# Fitting a helical minibinder to an F5/8 type C domain

How do you hold on to a surface made mostly of loops, where aromatic rings sit right beside charged arginines and small polar groups? The rings invite hydrophobic contact, but a polar group that is covered loses its water and needs a new partner. That is the problem posed by our target, an F5/8 type C domain-containing protein from Streptosporangium canum.

Here is the target sequence: MNKQELRVPVRVQEPPAKGPGDNVALGEQAFASSAHGNFPVCGGVDGNKDHAQWGTRTGWNDATPTIFPDSYGVRFPTPQRIDQVELLTIDSAGSPATRFGVKDWDVQVLTDGQWQTVAQVRGNTAGLVTSQFAATTAEAVQVVIYASNDARYSRIMELEVRGA

And here is our starting minibinder, 67 residues long: NIIDELAGMDFKNIFEIQEAFVDRLEAKFASGNFSPEERKKIIKKEAKQLYIFIQQWLKKKEEEAKQ

The binder meets the target with its second and third helices. Each trial makes one mutation in the best design so far, which we call the template. Every structure and verdict on binding here is a prediction, with no experiment behind it.

## p.Glu19Tyr

We begin on helix 2 with p.Glu19Tyr, which is expected to be a weaker binder. The binder's glutamate forms a salt bridge with target Arg99 and rests against Phe100. Tyrosine touches both and adds a hydrogen bond to target Asp150, but it is uncharged. The new contacts apparently cannot repay the lost ion pair, so we keep glutamate.

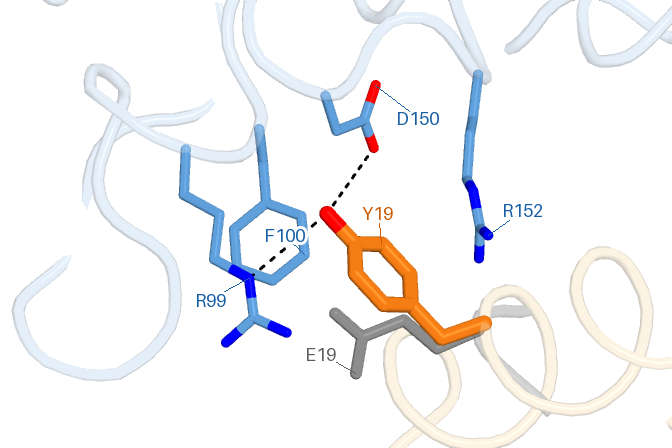
The p.Glu19Tyr mutation beside target Arg99, Phe100, Asp150 and Arg152; in the close-ups, the old side chain is gray, the new one orange and the target blue. Only one of the repeated predictions is pictured each time, with dashes for its possible hydrogen bonds; the discussion ignores those that don't recur across predictions.

## p.Ile14Val

The p.Ile14Val mutation ranks far lower than the template. Isoleucine, on helix 2, lies against target Phe39 and Gly55. Valine, just one carbon smaller, only grazes Phe39, which suggests that this hydrophobic contact needs the full reach of isoleucine.

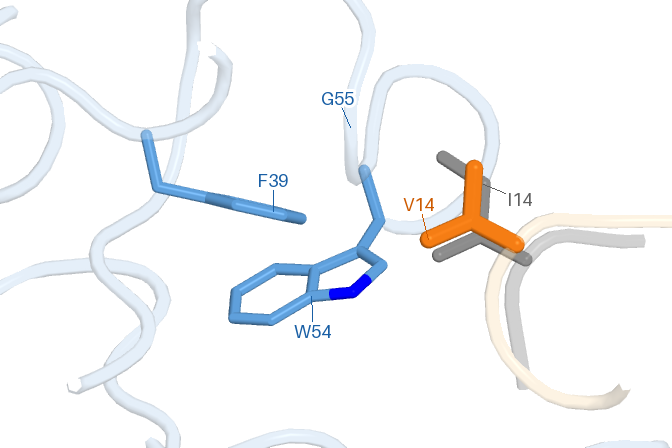
The p.Ile14Val mutation with target Phe39, Trp54 and Gly55.

## p.Leu50Lys

On helix 3, p.Leu50Lys is disfavored by the calculation. Leucine only brushes target His36 and Tyr153, whereas lysine hydrogen-bonds to Tyr153. But look at helix 2: binder Phe15 and Gln18 lose their contacts with target Arg155. Binder Glu19 leaves target Phe100 and pairs with Arg152, close to the like charge of Asp150. The new bond may cost more elsewhere than it earns.

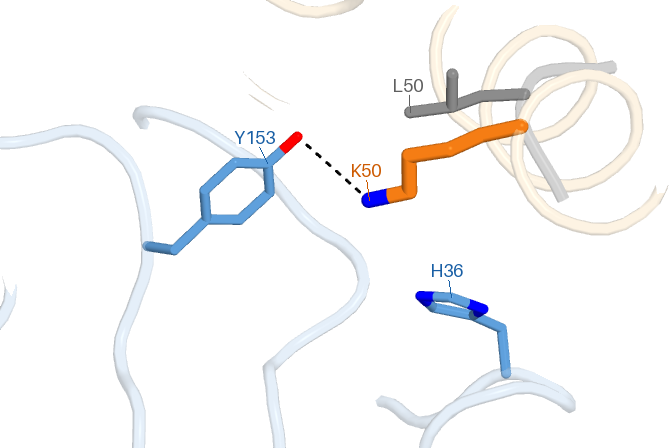
The p.Leu50Lys mutation with target His36 and Tyr153.

## p.Gln18Thr

Next comes p.Gln18Thr, predicted to destabilize the complex severely. The glutamine, on helix 2, hydrogen-bonds to target Asn61 and Arg155 while leaning on Tyr153. With threonine, no reliable binding arrangement emerges. Presumably this short, branched side chain cannot reach the partners that the amide serves.

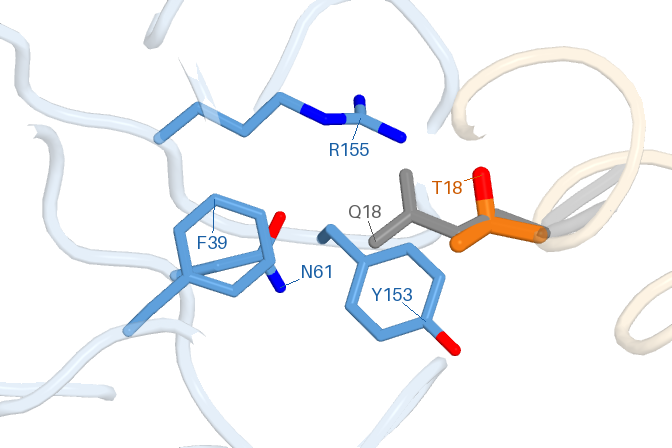
The p.Gln18Thr variant laid onto the template's pose, with target Phe39, Asn61, Tyr153 and Arg155.

## p.Val22Tyr

One helical turn along, p.Val22Tyr is expected to hurt a great deal. Valine nestles against target Arg152 and Tyr153. Tyrosine keeps Arg152 but exchanges Tyr153 for Thr66, as though the ring is too large for the space and has to point elsewhere.

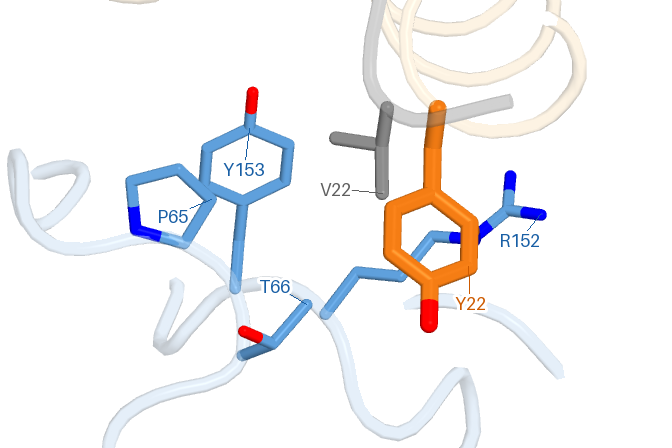
The p.Val22Tyr mutation among target Pro65, Thr66, Arg152 and Tyr153.

## p.Leu58Ile

With p.Leu58Ile, the ranking is essentially unchanged. Leucine, on helix 3, skims target Asn38, Gly55 and Thr56, while isoleucine settles against Thr56. Reshaping such a marginal contact seems to matter little, and the template keeps leucine.

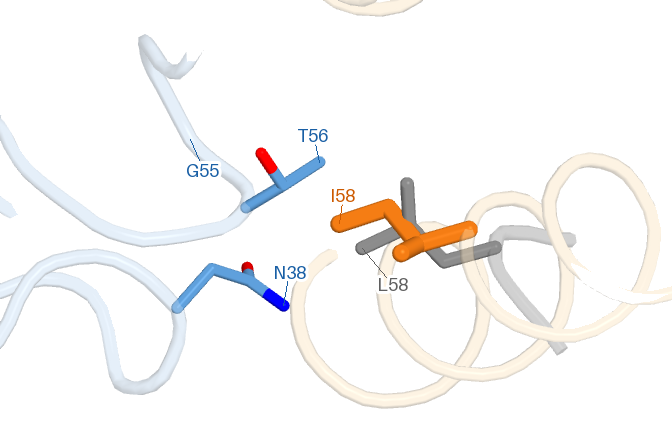
The p.Leu58Ile mutation near target Asn38, Gly55 and Thr56.

## p.Glu26Asp

Back on helix 2, p.Glu26Asp ranks lower. Glutamate forms a salt bridge with target Arg152; aspartate, one methylene shorter, hardly reaches it. The charge is the same, so the likely lesson is that an ion pair also needs the right length of tether.

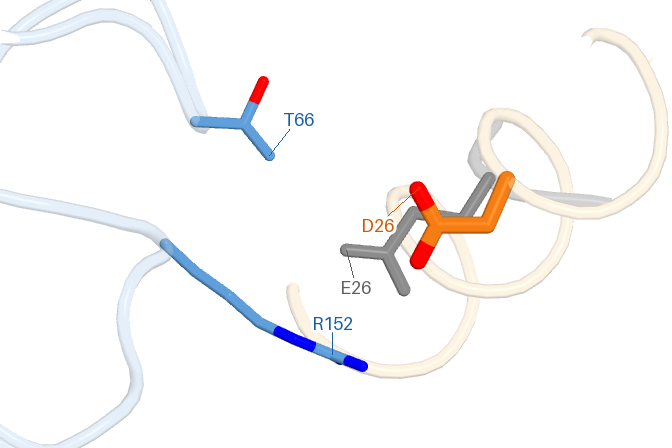
The p.Glu26Asp mutation with target Thr66 and Arg152.

## p.Ile43Lys

The p.Ile43Lys variant is expected to be a weaker binder. Isoleucine, on helix 3, covers target Pro65 and Ile67, and lysine keeps only Ile67. Binder Glu19 also loses its backbone hydrogen bond to target Arg152, and binder Tyr51 parts from target His36. A flexible, charged chain is probably a poor cover for this nonpolar patch.

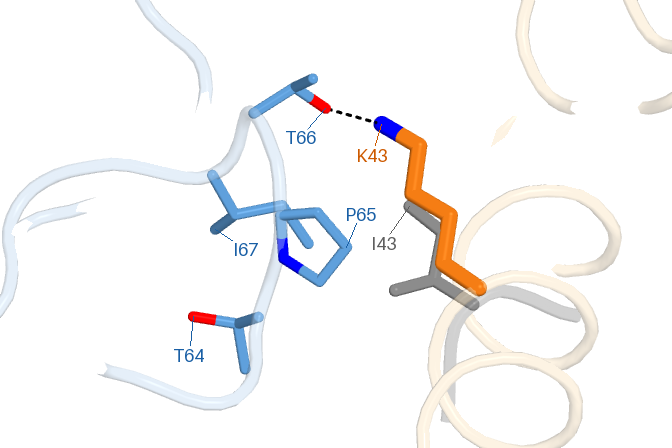
The p.Ile43Lys mutation beside target Thr64, Pro65, Thr66 and Ile67.

## p.Leu50Tyr

We return to binder position 50 with p.Leu50Tyr, which the calculation disfavors. Leucine lightly touches target His36 and Tyr153; tyrosine grazes only Tyr153. Such faint contacts do not really explain the result, but leucine is preferred to both lysine and tyrosine.

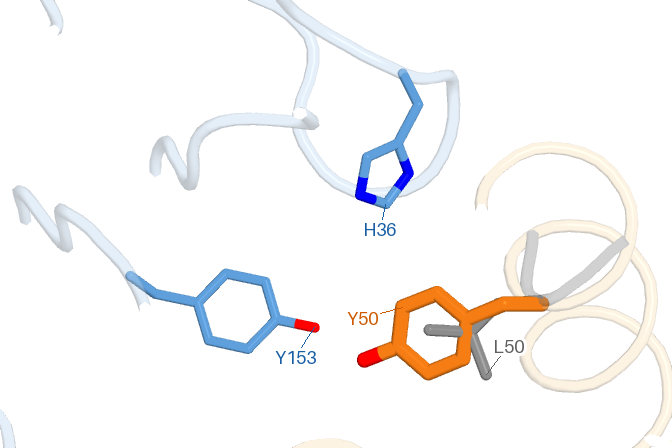
The p.Leu50Tyr mutation with target His36 and Tyr153.

## p.Val22Leu

The p.Val22Leu mutation is predicted to destabilize the complex. Leucine retains valine's contacts with target Arg152 and Tyr153 and adds Pro65. Meanwhile, binder Glu19 trades its backbone hydrogen bond to target Arg152 for a salt bridge and comes near the negative Asp150. Together with the tyrosine result, this suggests that extra bulk at position 22 disturbs the seating of helix 2.

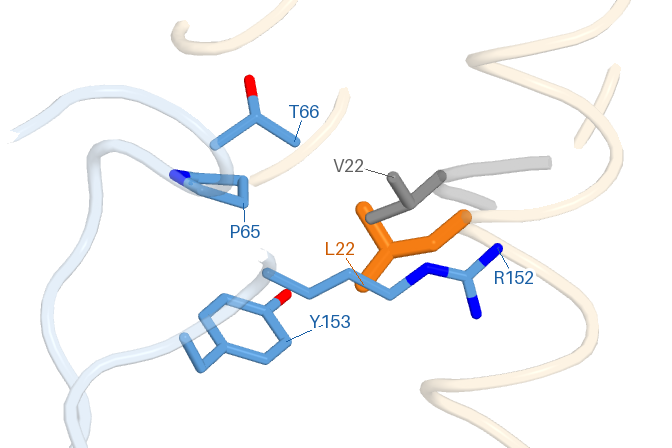
The p.Val22Leu mutation among target Pro65, Thr66, Arg152 and Tyr153.

## p.Gln18Asn

Shortening the amide side chain with p.Gln18Asn is expected to hurt. Asparagine gives up the hydrogen bonds to target Asn61 and Arg155, bonding instead to His36 and, through a backbone interaction, to Tyr153. Binder Phe15 loses target Arg155, and binder Glu19 leaves target Arg99 and Phe100 for Arg152 and Arg155, close to Asp150. The shorter reach seems to force a less favorable network.

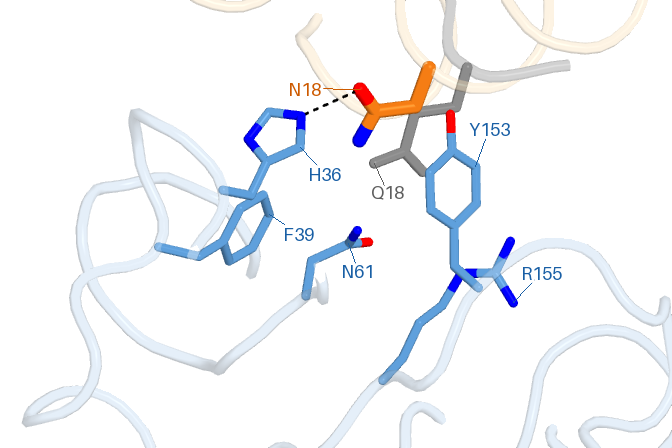
The p.Gln18Asn mutation with target His36, Asn61, Tyr153 and Arg155.

## p.Phe15His

The calculation strongly disfavors p.Phe15His. Phenylalanine, on helix 2, sits in a pocket formed by target Trp54, Ile90, Ser95, Phe100 and Arg155. With histidine, the binder cannot be placed with confidence. A smaller, more polar ring probably fills this largely hydrophobic space poorly and costs more to strip of water.

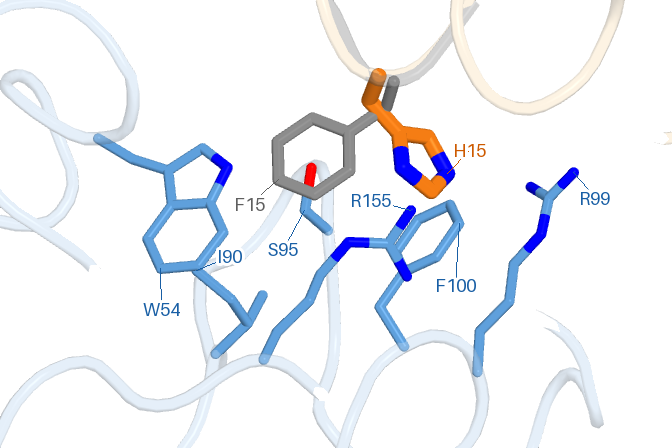
The p.Phe15His variant laid onto the template's pose, with target Trp54, Ile90, Ser95, Phe100 and Arg155.

## p.Gln18Met

The p.Gln18Met variant is expected to be a much weaker binder. Methionine has roughly glutamine's length but lacks the amide that bonds to target Asn61 and Arg155, and no trustworthy complex emerges. Taken with threonine and asparagine, this suggests that position 18 needs both reach and hydrogen bonding.

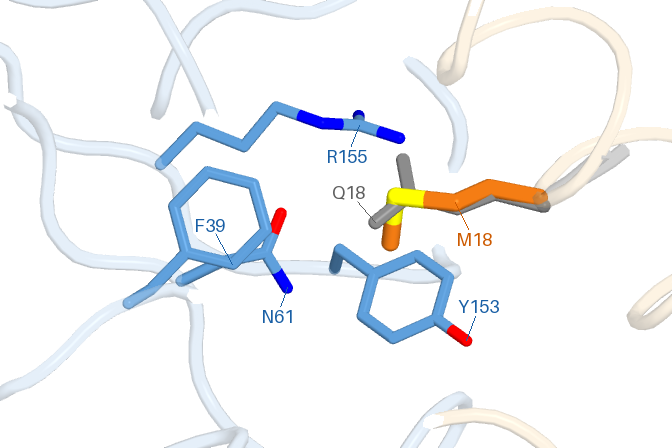
The p.Gln18Met variant laid onto the template's pose, with target Phe39, Asn61, Tyr153 and Arg155.

## p.Ala47Ser

On helix 3, p.Ala47Ser ranks higher and becomes the template. Alanine grazes target Ala63, and serine grazes both Ala63 and His36. Binder Val22 gains contact with target Pro65, while binder Ile43 and Tyr51 lose target Ile67 and His36, respectively. A small hydroxyl may suit these loops, although the contacts offer no clear explanation at this stage.

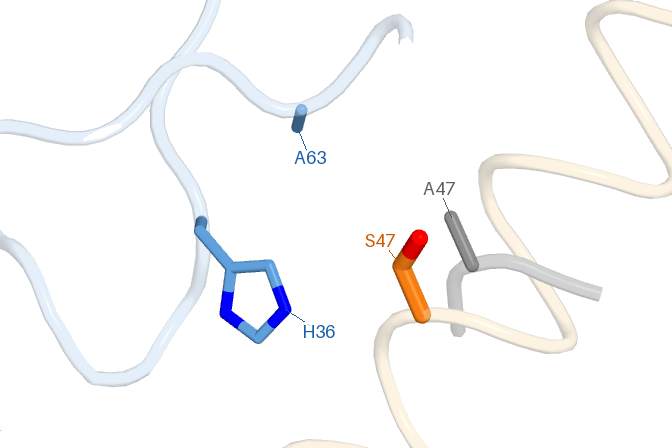
The p.Ala47Ser mutation with target His36 and Ala63.

## p.Tyr51Asp

A turn farther along, p.Tyr51Asp is predicted to stabilize the complex, and we carry it forward alongside Ser47. Tyrosine lies against target Gly37 and Asn38. Aspartate nestles against target His36, hydrogen-bonds to it and to the Gly37 backbone, and makes a backbone hydrogen bond with Asn38. Binder Ile54 loosens its contact with that asparagine. A compact carboxylate apparently satisfies the loop's polar groups better than a ring does.

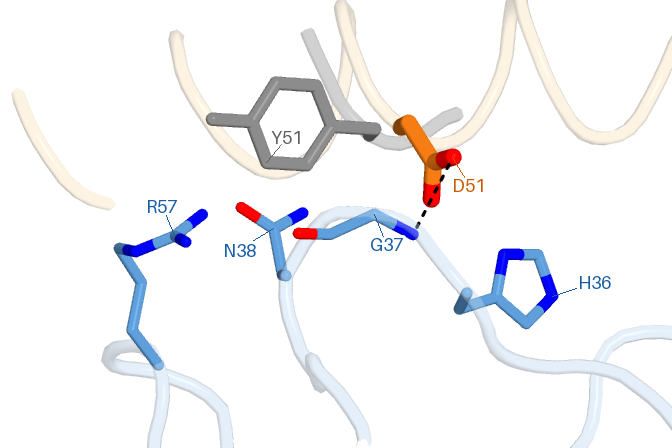
The p.Tyr51Asp mutation with target His36, Gly37, Asn38 and Arg57.

## p.Asn1Ser

At the binder's amino terminus, p.Asn1Ser is expected neither to help nor to hurt. Neither side chain makes lasting contact with the target, which fits that indifference. Asparagine stays.

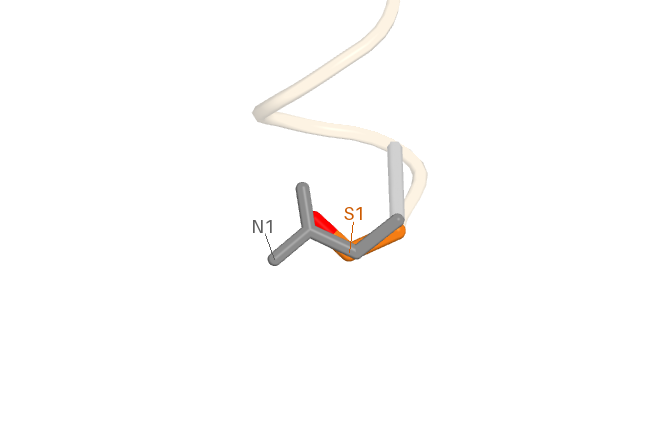
The p.Asn1Ser mutation, with no target residue near enough to be drawn.

## p.Leu58Lys

The p.Leu58Lys variant ranks about level with the template. Leucine now only skims target Gly55, whereas lysine hydrogen-bonds to Asn38 and the Gly55 backbone. However, binder Ile14 loses its own contact with Gly55. Gain and loss may cancel, or this position may simply count for little, as isoleucine suggested. We retain leucine.

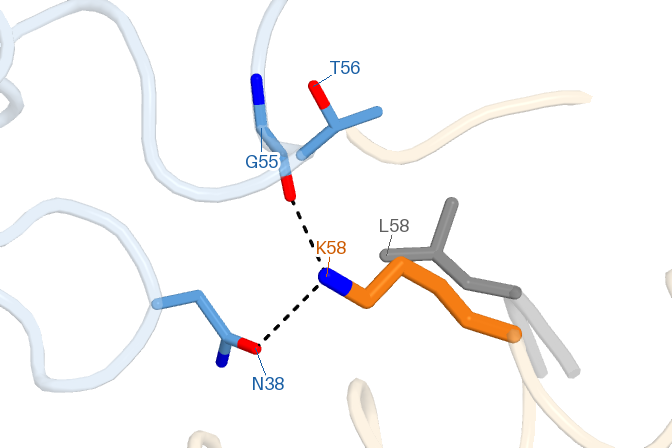
The p.Leu58Lys mutation near target Asn38, Gly55 and Thr56.

## p.Ile54Val

Trimming a helix 3 side chain with p.Ile54Val is expected to help, and it joins the template. Isoleucine and valine both make only glancing contact with target Asn38, so the contacts leave this gain unexplained.

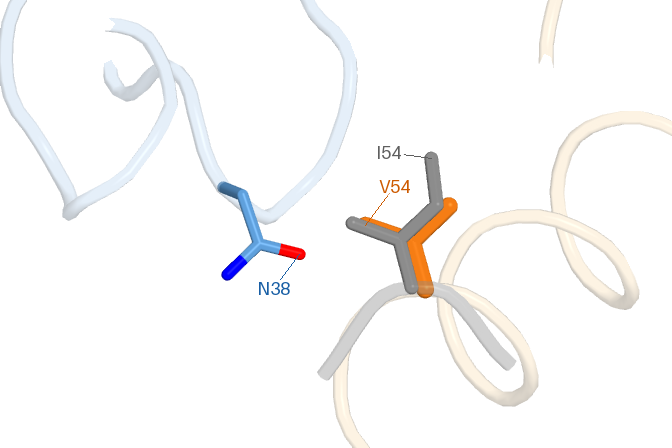
The p.Ile54Val mutation beside target Asn38.

## The resulting design

The best design combines p.Ala47Ser, p.Tyr51Asp and p.Ile54Val. It ranks far higher than the start, and its interface is predicted with confidence.

Here is its sequence: NIIDELAGMDFKNIFEIQEAFVDRLEAKFASGNFSPEERKKIIKKESKQLDIFVQQWLKKKEEEAKQ

In this model, binder Ser47 hydrogen-bonds to the backbone of target Ala63, and binder Ile43 covers target Thr64, Pro65 and Ile67. Binder Asp51 keeps its hydrogen bonds to target His36 and Gly37, though not the one to Asn38.

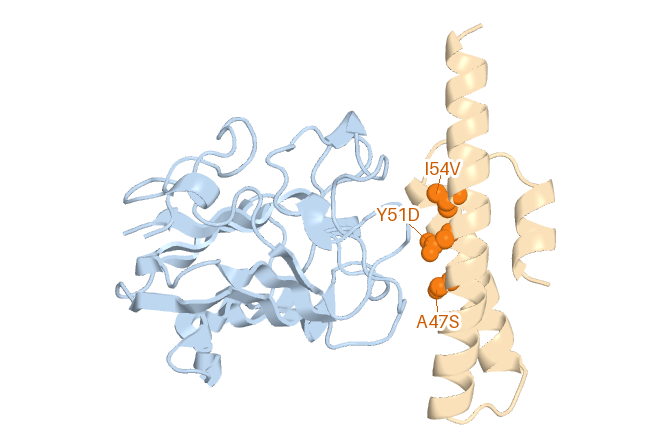
The whole final complex, with the target pale blue, the binder pale orange and side chains that differ from the start as orange spheres.

## What this target asks of a binder

On helix 2, the predictions favor a precise fit: isoleucine at 14 against target Phe39, phenylalanine at 15 in the hydrophobic pocket, glutamine at 18 between target Asn61 and Arg155, and a compact valine at 22. They also favor glutamates at 19 and 26, paired with target Arg99 and Arg152. Binder Asp23 pairs with Arg152 too, but is never varied.

On helix 3, they favor a hydrophobic side chain at 43, leucine at 50, and small polar residues facing the target's loops: serine at 47 and aspartate at 51. Valine is preferred at 54, while positions 1 and 58 tolerate the mutations tried.

The predictions argue against shortening the side chains at 14, 18 or 26, enlarging the one at 22, removing the charge at 19 or the amide at 18, and putting polar groups at 15 or 43. A new hydrogen bond is not enough by itself; it appears to pay when the rest of the interface stays well seated.